Nanobody changes against a TTC5 OB fold domain-containing protein

The target was the tetratricopeptide repeat protein 5 OB fold domain-containing protein from Aegilops tauschii subsp. strangulata.

Target sequence: PSPPQQIASPPRETMSREASGASVSSAPVPEPERQQGQGNQGEEAGWTPLEKVADKVEELYSLRDTFFPRDPSEKSASLRACADAALGVLDSLPPEQRKSPEERVIYEFLMGKILDVFPDYCKEAEEHLSKAVKLNPSLVDAWLCLGNCIWKKGNLASARNCFLLALSKVN

Starting nanobody, numbered sequentially along the chain: QVQLQESGGGLVQAGGSLRLSCAASGSNISTSAMGWYRQAPGKQRELVAVIQGGGTVYADSVKGRFTISRDNAKNTVYLQMDSLRPEDTAVYYCNAQVIRRGVYNYWGQGTQVTVSS

Predicted complex (target, then binder):
């Protein structure tokens, strides 16, 4: 059993037996049809640019967890394409569109989560996720992502501390 | 708005098992951090387990005995509780942390688990 993803000690995202994802195509349309209405923000509470990025990040992670093509390079290419699309939306936001503390937290969290989708450690992901948890220590998902990110560079003690902090921070 | 409905609690003998369910409605929780918390009489609420994506984290007191899992197709989170002990007696609550324009925490009503010796 030399196939990767069977070893229990590494991060859980790498084991194929734990790839509990349903088929990627089984996910329904996650939200009402949100067309390219200009002024997405002006008329309702549902569809800010950051919320649209969050949906793309959900798609990205679903792809990671459920898409296992015969050629592994096809998965890598698909992940990179999806990640680049999500990053492009975030990069197009003017900094002033993140004026509230809540929006700043979400921006940093999403940036870090996109960058952390790959199996290799990404320092930039850690920097963004660290900022997100500093800005909002009760954001459980940011602590979990940060722990996973740090795990990839082999710092298991710090990763465990992030996971323990996630456990202690939800109000 | 998200609504969470717990079920599966009850009375069980020490050493027994229960499976709690938390069905979510009003929003897709597949991208949310979902957790189980418990509160014993006279004690503060404590976190039992969290799941987000493929990652799980457990409180030391339940590690190896409890398993959190998620079925995204059913928008439901589970807590399998094995080797139950009297000190596991508590009201168990489901939590969803949803990210929209901010970070919102949603709680269920709770389900009682009682473990008799």
């Amino acid at each position: 059993p030399s196939p990767p993803q069977q070893i229990a000690s590494p991060p859980r995202e790498t084991m194929s037996r734990e790839a509990s994802g349903a088929s990627v195509s089984s996910a329904p349309v996650p939200e009402p049809e949100r067309q390219q209405g200009q002024g997405n923000q002006g008329e309702e509470a549902g569809w800010t640019p950051l919320e649209k990025v969050a949906d793309k990040v959900e798609e990205l992670y679903s792809l990671r967890d459920t898409f296992f093509p015969r050629d592994p390079s096809e998965k890598s290419a698909s992940l990179r394409a999806c990640a680049d699309a999500a990053l492009g939306v975030l990069d197009s936001l003017p900094p002033e569109q993140r004026k509230s503390p809540e929006e700043r937290v979400i921006y940093e969290f999403l940036m870090g989560k996109i960058l952390d989708v790959f199996p290799d450690y990404c320092k930039e992901a850690e920097e963004h996720l660290s900022k997100a948890v500093k800005l909002n220590p009760s954001l459980v998902d940011a602590w979990l992502c940060l722990g996973n990110c740090i795990w990839k560079k082999g710092n298991l003690a710090s990763a465990r501390n992030c996971f323990l902090l996630a456990l202690s921070k939800v109000n | 708005q998200v609504q969470l409905q717990e079920s599966g609690g009850g009375l069980v003998q020490a050493g027994g098992s229960l499976r709690l369910s938390c069905a979510a409605s009003g929003s897709n929780i597949s991208t949310s951090a979902m957790g189980w918390y418990r509160q014993a009489p006279g004690k503060q609420r404590e976190l039992v387990a969290v799941i987000q994506g493929g990652g799980t984290v457990y409180a030391d007191s339940v590690k190896g005995r409890f398993t959190i899992s998620r079925d995204n197709a059913k928008n439901t989170v589970y807590l399998q509780m094995d080797s139950l002990r009297p000190e596991d007696t508590a009201v168990y609550y489901c939590n969803a942390q949803v990210i929209r324009r901010g970070v919102y925490n949603y709680w269920g009503q709770g389900t009682q688990v009682t473990v008799s010796s």

All structures and binding changes here were computed, not measured in the lab.

1. The first design combined N95V and I99W in the nanobody's CDR3. N95 had only grazed target V170, while I99 sat against target I106, F109 and L139. Predicted binding was weaker, and the complex could not be modelled with confidence. Tryptophan may have been too bulky for that hydrophobic patch, though N95V could also have been responsible.

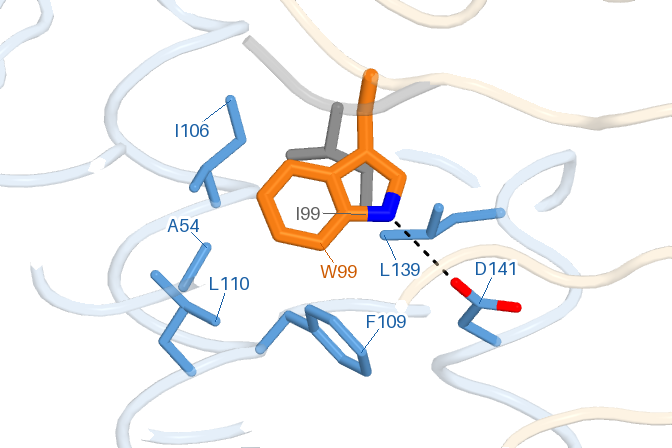
Binder change I99W near target I106, F109 and L139, with the old side chain gray, the new one orange and target residues blue. In every panel, a dashed line is a polar contact in that particular model; the discussion ignores those that don't recur across predictions.

2. R100D reversed the charge of a CDR3 residue that lightly touched target E51 and I106. This weakened predicted binding and left no reliable pose. The target helix carrying E51 also carries D55 and E58, so a positive side chain probably suited this acidic surface better than a negative one.

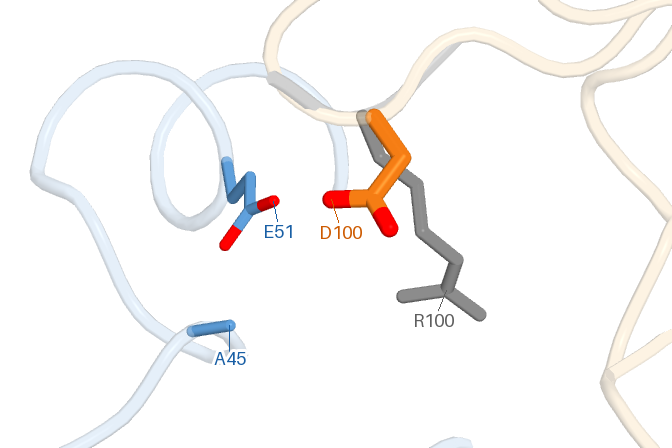
R100D laid onto the earlier pose, with target A45 and E51.

3. In CDR1, T31I replaced a threonine that rested against target E58. The design came out weaker in predicted binding, with its placement uncertain. Isoleucine is larger and lacks threonine's hydroxyl, which may have made it a poor neighbour for a carboxylate that needs water or polar partners.

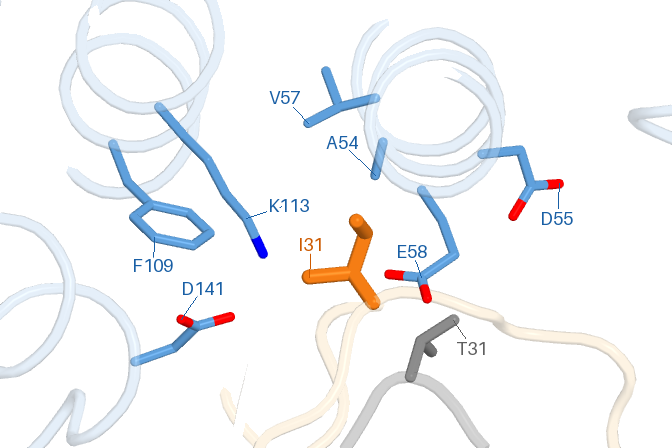
T31I with target D55, E58 and K113.

4. Next came S30A in CDR1 with A59F in CDR2. S30 had no consistent contact with the target, and A59 just reached target L167. Predicted binding was weaker, and no dependable pose emerged. A rigid aromatic ring might not have fitted beside L167, but the two changes were not separated.

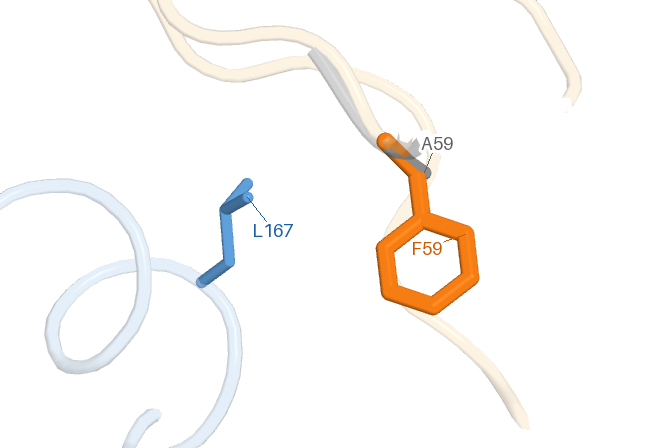
A59F laid onto the earlier pose, beside target L167.

5. A33N in CDR1 was paired with V57I in CDR2. A33 had lain against target V140, and V57 against target F163 and L167. The pair gave weaker predicted binding and an unresolved binding mode. Both changes added bulk at existing hydrophobic contacts, and asparagine also brought a polar amide, so either could have spoiled the fit.

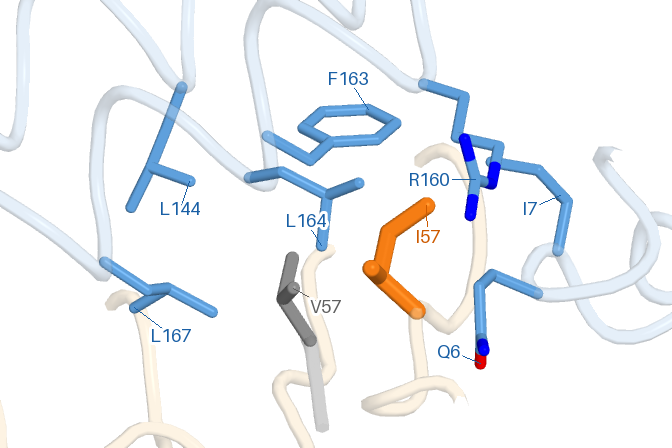
V57I with target L144, F163 and L167.

6. This design carried Q52L in CDR2 and I99T in CDR3. Q52 had hydrogen-bonded to target D141 and packed against D141 and L144, while I99 covered target I106, F109 and L139. Binding was predicted to be weaker, with no trustworthy pose. Leucine cannot hydrogen-bond to D141 through its side chain, and threonine offers less hydrophobic surface than isoleucine. Either loss was a plausible cause.

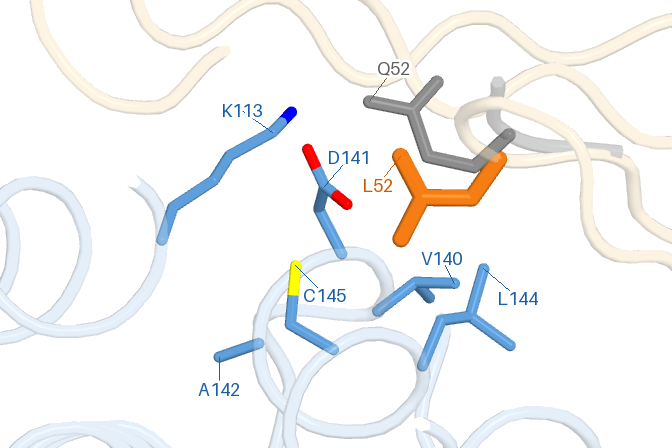
Q52L laid onto the earlier pose, with target V140, D141 and L144.

7. A33V in CDR1 was tried with R101E in CDR3. A33 had contacted target V140, while R101 lay against target T48 and hydrogen-bonded through its backbone to target E51. Predicted binding was stronger, and this design became the parent sequence. The nanobody shifted, V33 touched both V140 and D141, and I99 lost contact with target I106. E101 settled against E51 despite their like charges, which hardly explained a gain. Better filling by valine was the simpler interpretation, but neither change was tested alone.

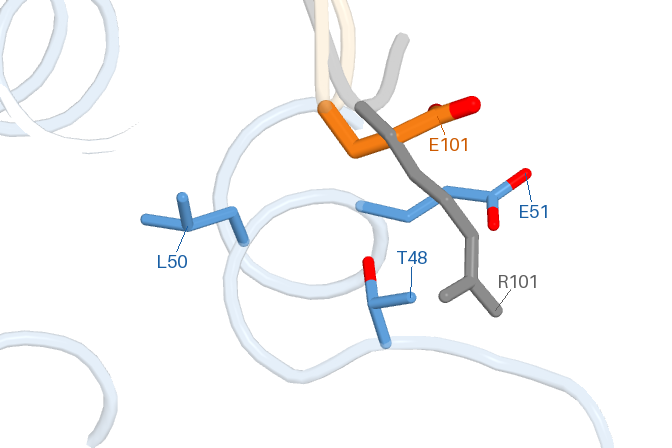
R101E with target T48, L50 and E51, the old binder laid onto the new pose.

8. On that parent sequence, A59L enlarged the CDR2 alanine at the edge of target L167. The single change strengthened predicted binding and was kept. L59 still only brushed L167, and as the pose moved, V33 left target V140 and Q97 lost its hydrogen bond to the backbone of target S138. The contacts did not account for the improvement. Leucine's flexibility may have let it fit where the phenylalanine of design 4 might not have.

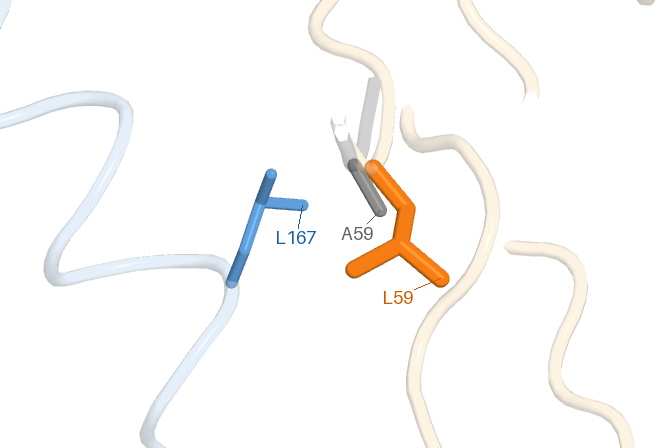
A59L beside target L167.

9. G55D put an acidic side chain on a CDR2 glycine that had skimmed target A8 and S9, near the target's N-terminus. Predicted binding was much weaker, and the nanobody could no longer be placed confidently. A carboxylate is costly to remove from water, and it may have found no compensating partner in this spot.

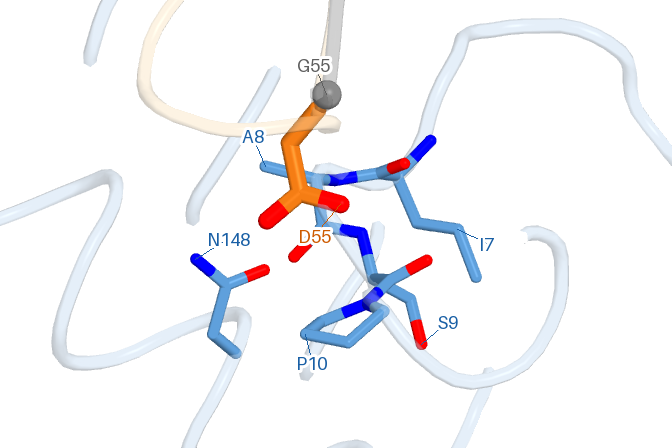
G55D laid onto the earlier pose, with target I7, A8, S9 and N148.

10. Two glycines were replaced together, by G54S in CDR2 and G102K in CDR3. G54 had marginal contact with target E13, and G102 with target E102 and I106. The result was stronger predicted binding, so both changes entered the parent sequence. S54 made no steady contact and K102 only grazed I106, but V33 regained target V140 and framework L47 picked up target V170. The benefit may have been indirect, through less flexible loops or added positive charge near an acidic surface.

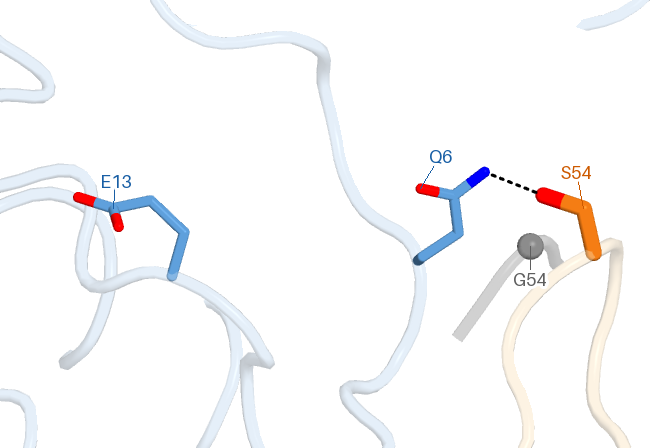
G54S with target Q6 and E13.

11. T56G removed a CDR2 side chain that had loosely touched target I7, A8 and S9. Predicted binding was essentially unchanged, and the parent sequence kept its threonine. G56 had no lasting contact with the target, suggesting that those light touches on the N-terminal stretch had contributed little.

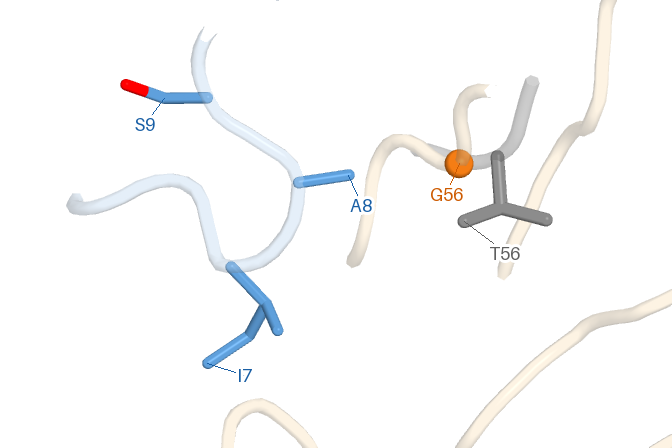
T56G with target I7, A8 and S9.

12. V33H was tested alone, at the CDR1 position then packed against target V140 and D141. It made predicted binding much weaker and yielded no convincing pose. The imidazole ring was probably too large or too polar for the space. That reading also fitted design 5, where asparagine had occupied this position.

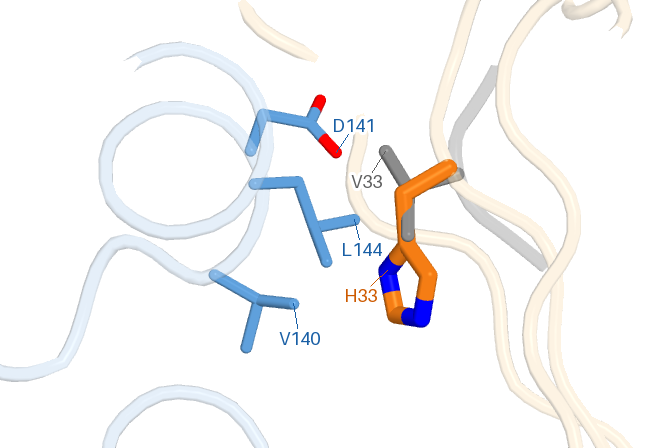
V33H with target V140, D141 and L144.

13. T56I in CDR2 went in with I99M in CDR3. T56 had brushed target I7, A8 and S9, and I99 now lay against target F109, L139 and D141. Predicted binding turned out much weaker. In a shifted pose, I56 grazed target P4 and I7, while M99 contacted I106 and F109 but neither L139 nor D141.

Elsewhere, binder Q52 gained packing on target D141, binder K102 on target E102, and the backbone of binder E101 bonded to target E51. However, binder L47 lost target V170, binder V50 lost target L144, and binder Q97 lost its hydrogen bond to the D141 backbone. The lost contacts apparently mattered more, though which change moved the nanobody remained unclear.

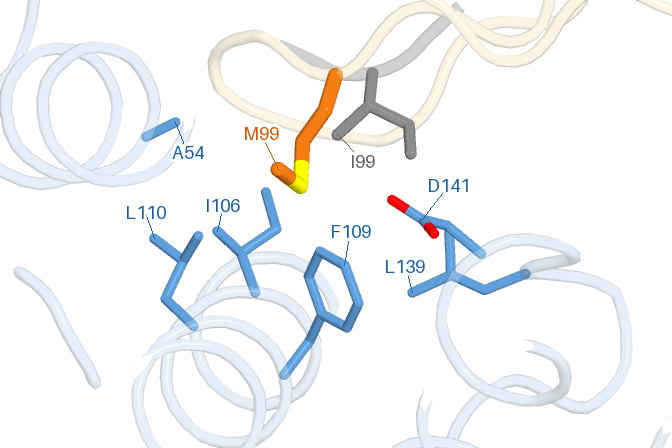
I99M with target I106, F109, L139 and D141.

14. Y58R in CDR2 was combined with R100D in CDR3. Y58 had barely reached target L167, while R100 by now hydrogen-bonded to the backbone of target E51. Binding was predicted to be much weaker, and the pose was uncertain. R100D had already hurt on its own in design 2, and here it presumably gave up that bond while adding negative charge near the acidic helix. The effect of Y58R could not be separated out.

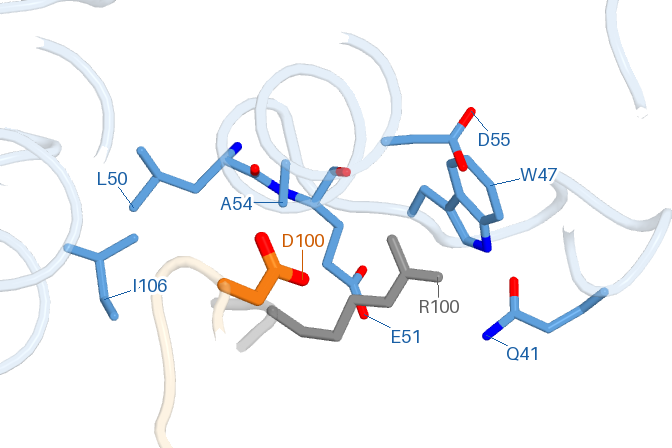
R100D laid onto the earlier pose, with target E51, A54 and D55.

15. G55L and Y58V both altered CDR2. G55 had no steady target contact in this parent sequence, and Y58 only skimmed target L167. Together they gave stronger predicted binding and were carried forward. L55 packed against target L144 and F163, V58 remained at the fringe of L167, and binder L59 now packed properly against L167. Extending the hydrophobic contact was the likely reason, and would also explain why aspartate had fared poorly at 55, although Y58V may have contributed.

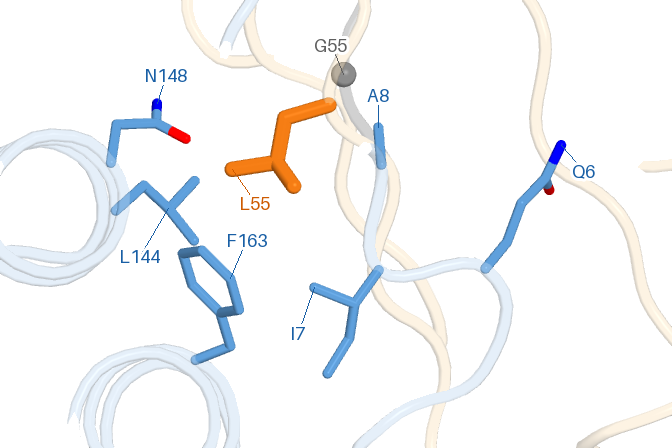
G55L with target L144, N148 and F163.

16. The same positions were changed again with L55I and V58L. L55 had rested on target L144 and F163, with V58 lightly touching target L167. Predicted binding stayed about the same, and the parent sequence was retained. I55 kept F163 but traded L144 for target N148, L58 grazed target Q5 and L167, and binder Q52 lost its hydrogen bond to N148. These positions seemed to tolerate some variation in aliphatic shape.

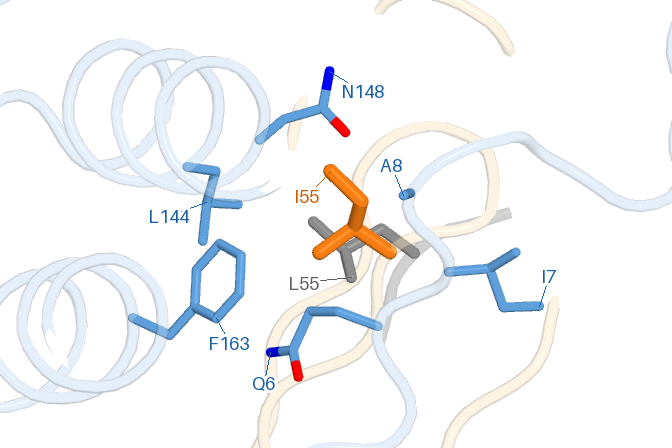
L55I with target L144, N148 and F163.

17. V33I in CDR1 was paired with R100E in CDR3. V33 had been packing against target D141 and L144. R100 had hydrogen-bonded to the backbone of target E51, lain against A54 and formed a salt bridge with E58. Predicted binding was much weaker, with no credible pose. Glutamate would turn the attraction to E58 into repulsion, in line with the earlier aspartate results. Isoleucine may also have crowded position 33, but it was not tested alone.

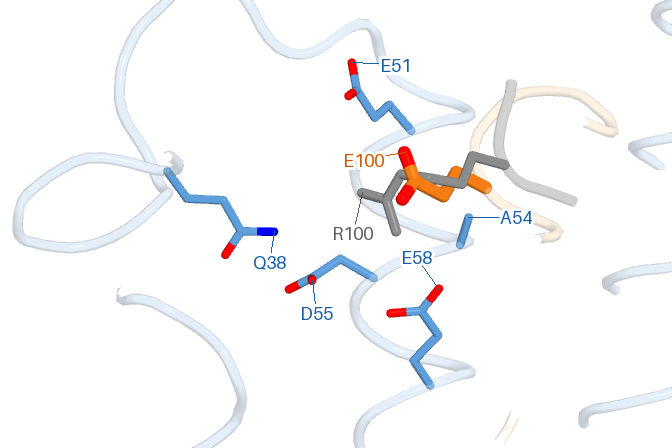
R100E laid onto the earlier pose, with target E51, A54, D55 and E58.

The best sequence overall was design 15, carrying A33V, G54S, G55L, Y58V, A59L, R101E and G102K. Its predicted binding was much stronger than that of the starting nanobody, and its interface was modelled with confidence.

Final sequence: QVQLQESGGGLVQAGGSLRLSCAASGSNISTSVMGWYRQAPGKQRELVAVIQGSLTVVLDSVKGRFTISRDNAKNTVYLQMDSLRPEDTAVYYCNAQVIREKVYNYWGQGTQVTVSS

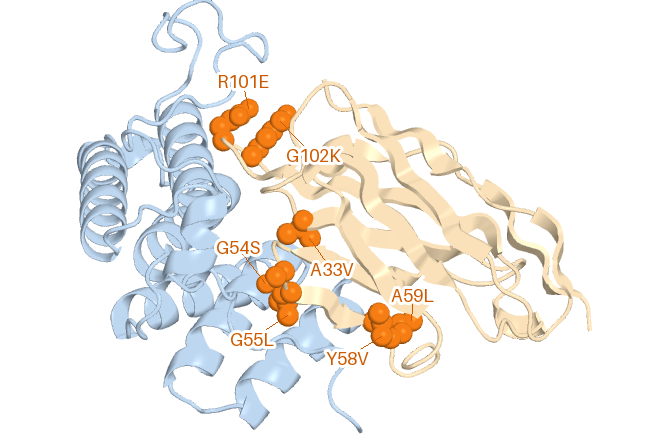
The whole final complex, with the target pale blue, the binder pale orange and side chains that differ from the start as orange spheres.

The predictions favored aliphatic side chains over the target's hydrophobic helical surface. Binder L55, V57 and L59 covered target L144, F163 and L167, while V50 added contact with L144, and framework Y37 and L47 reached V170, with L47 also touching V140 and L167. Position 33 did best as a compact valine against target D141 and L144. Isoleucine was favored at 99, against target F109 and L139, although its replacements were only tried alongside other changes.

Polar contacts in the preferred model came from binder Q52, which hydrogen-bonded to target D141 and N148, and binder Q97, which bonded to the backbone of target V140 and D141. Binder R100 supplied a long, positive side chain for target E58 and the E51 backbone. The neighbouring E101 was accommodated beside target E51, so charge preference appeared to depend on the exact position.

The predictions argued against acidic residues at binder positions 55 and 100, histidine at 33 and isoleucine at 31. With less certainty, because the changes came in pairs, they also disfavored other residues larger than valine at 33, phenylalanine at 59 and the loss of the Q52 amide.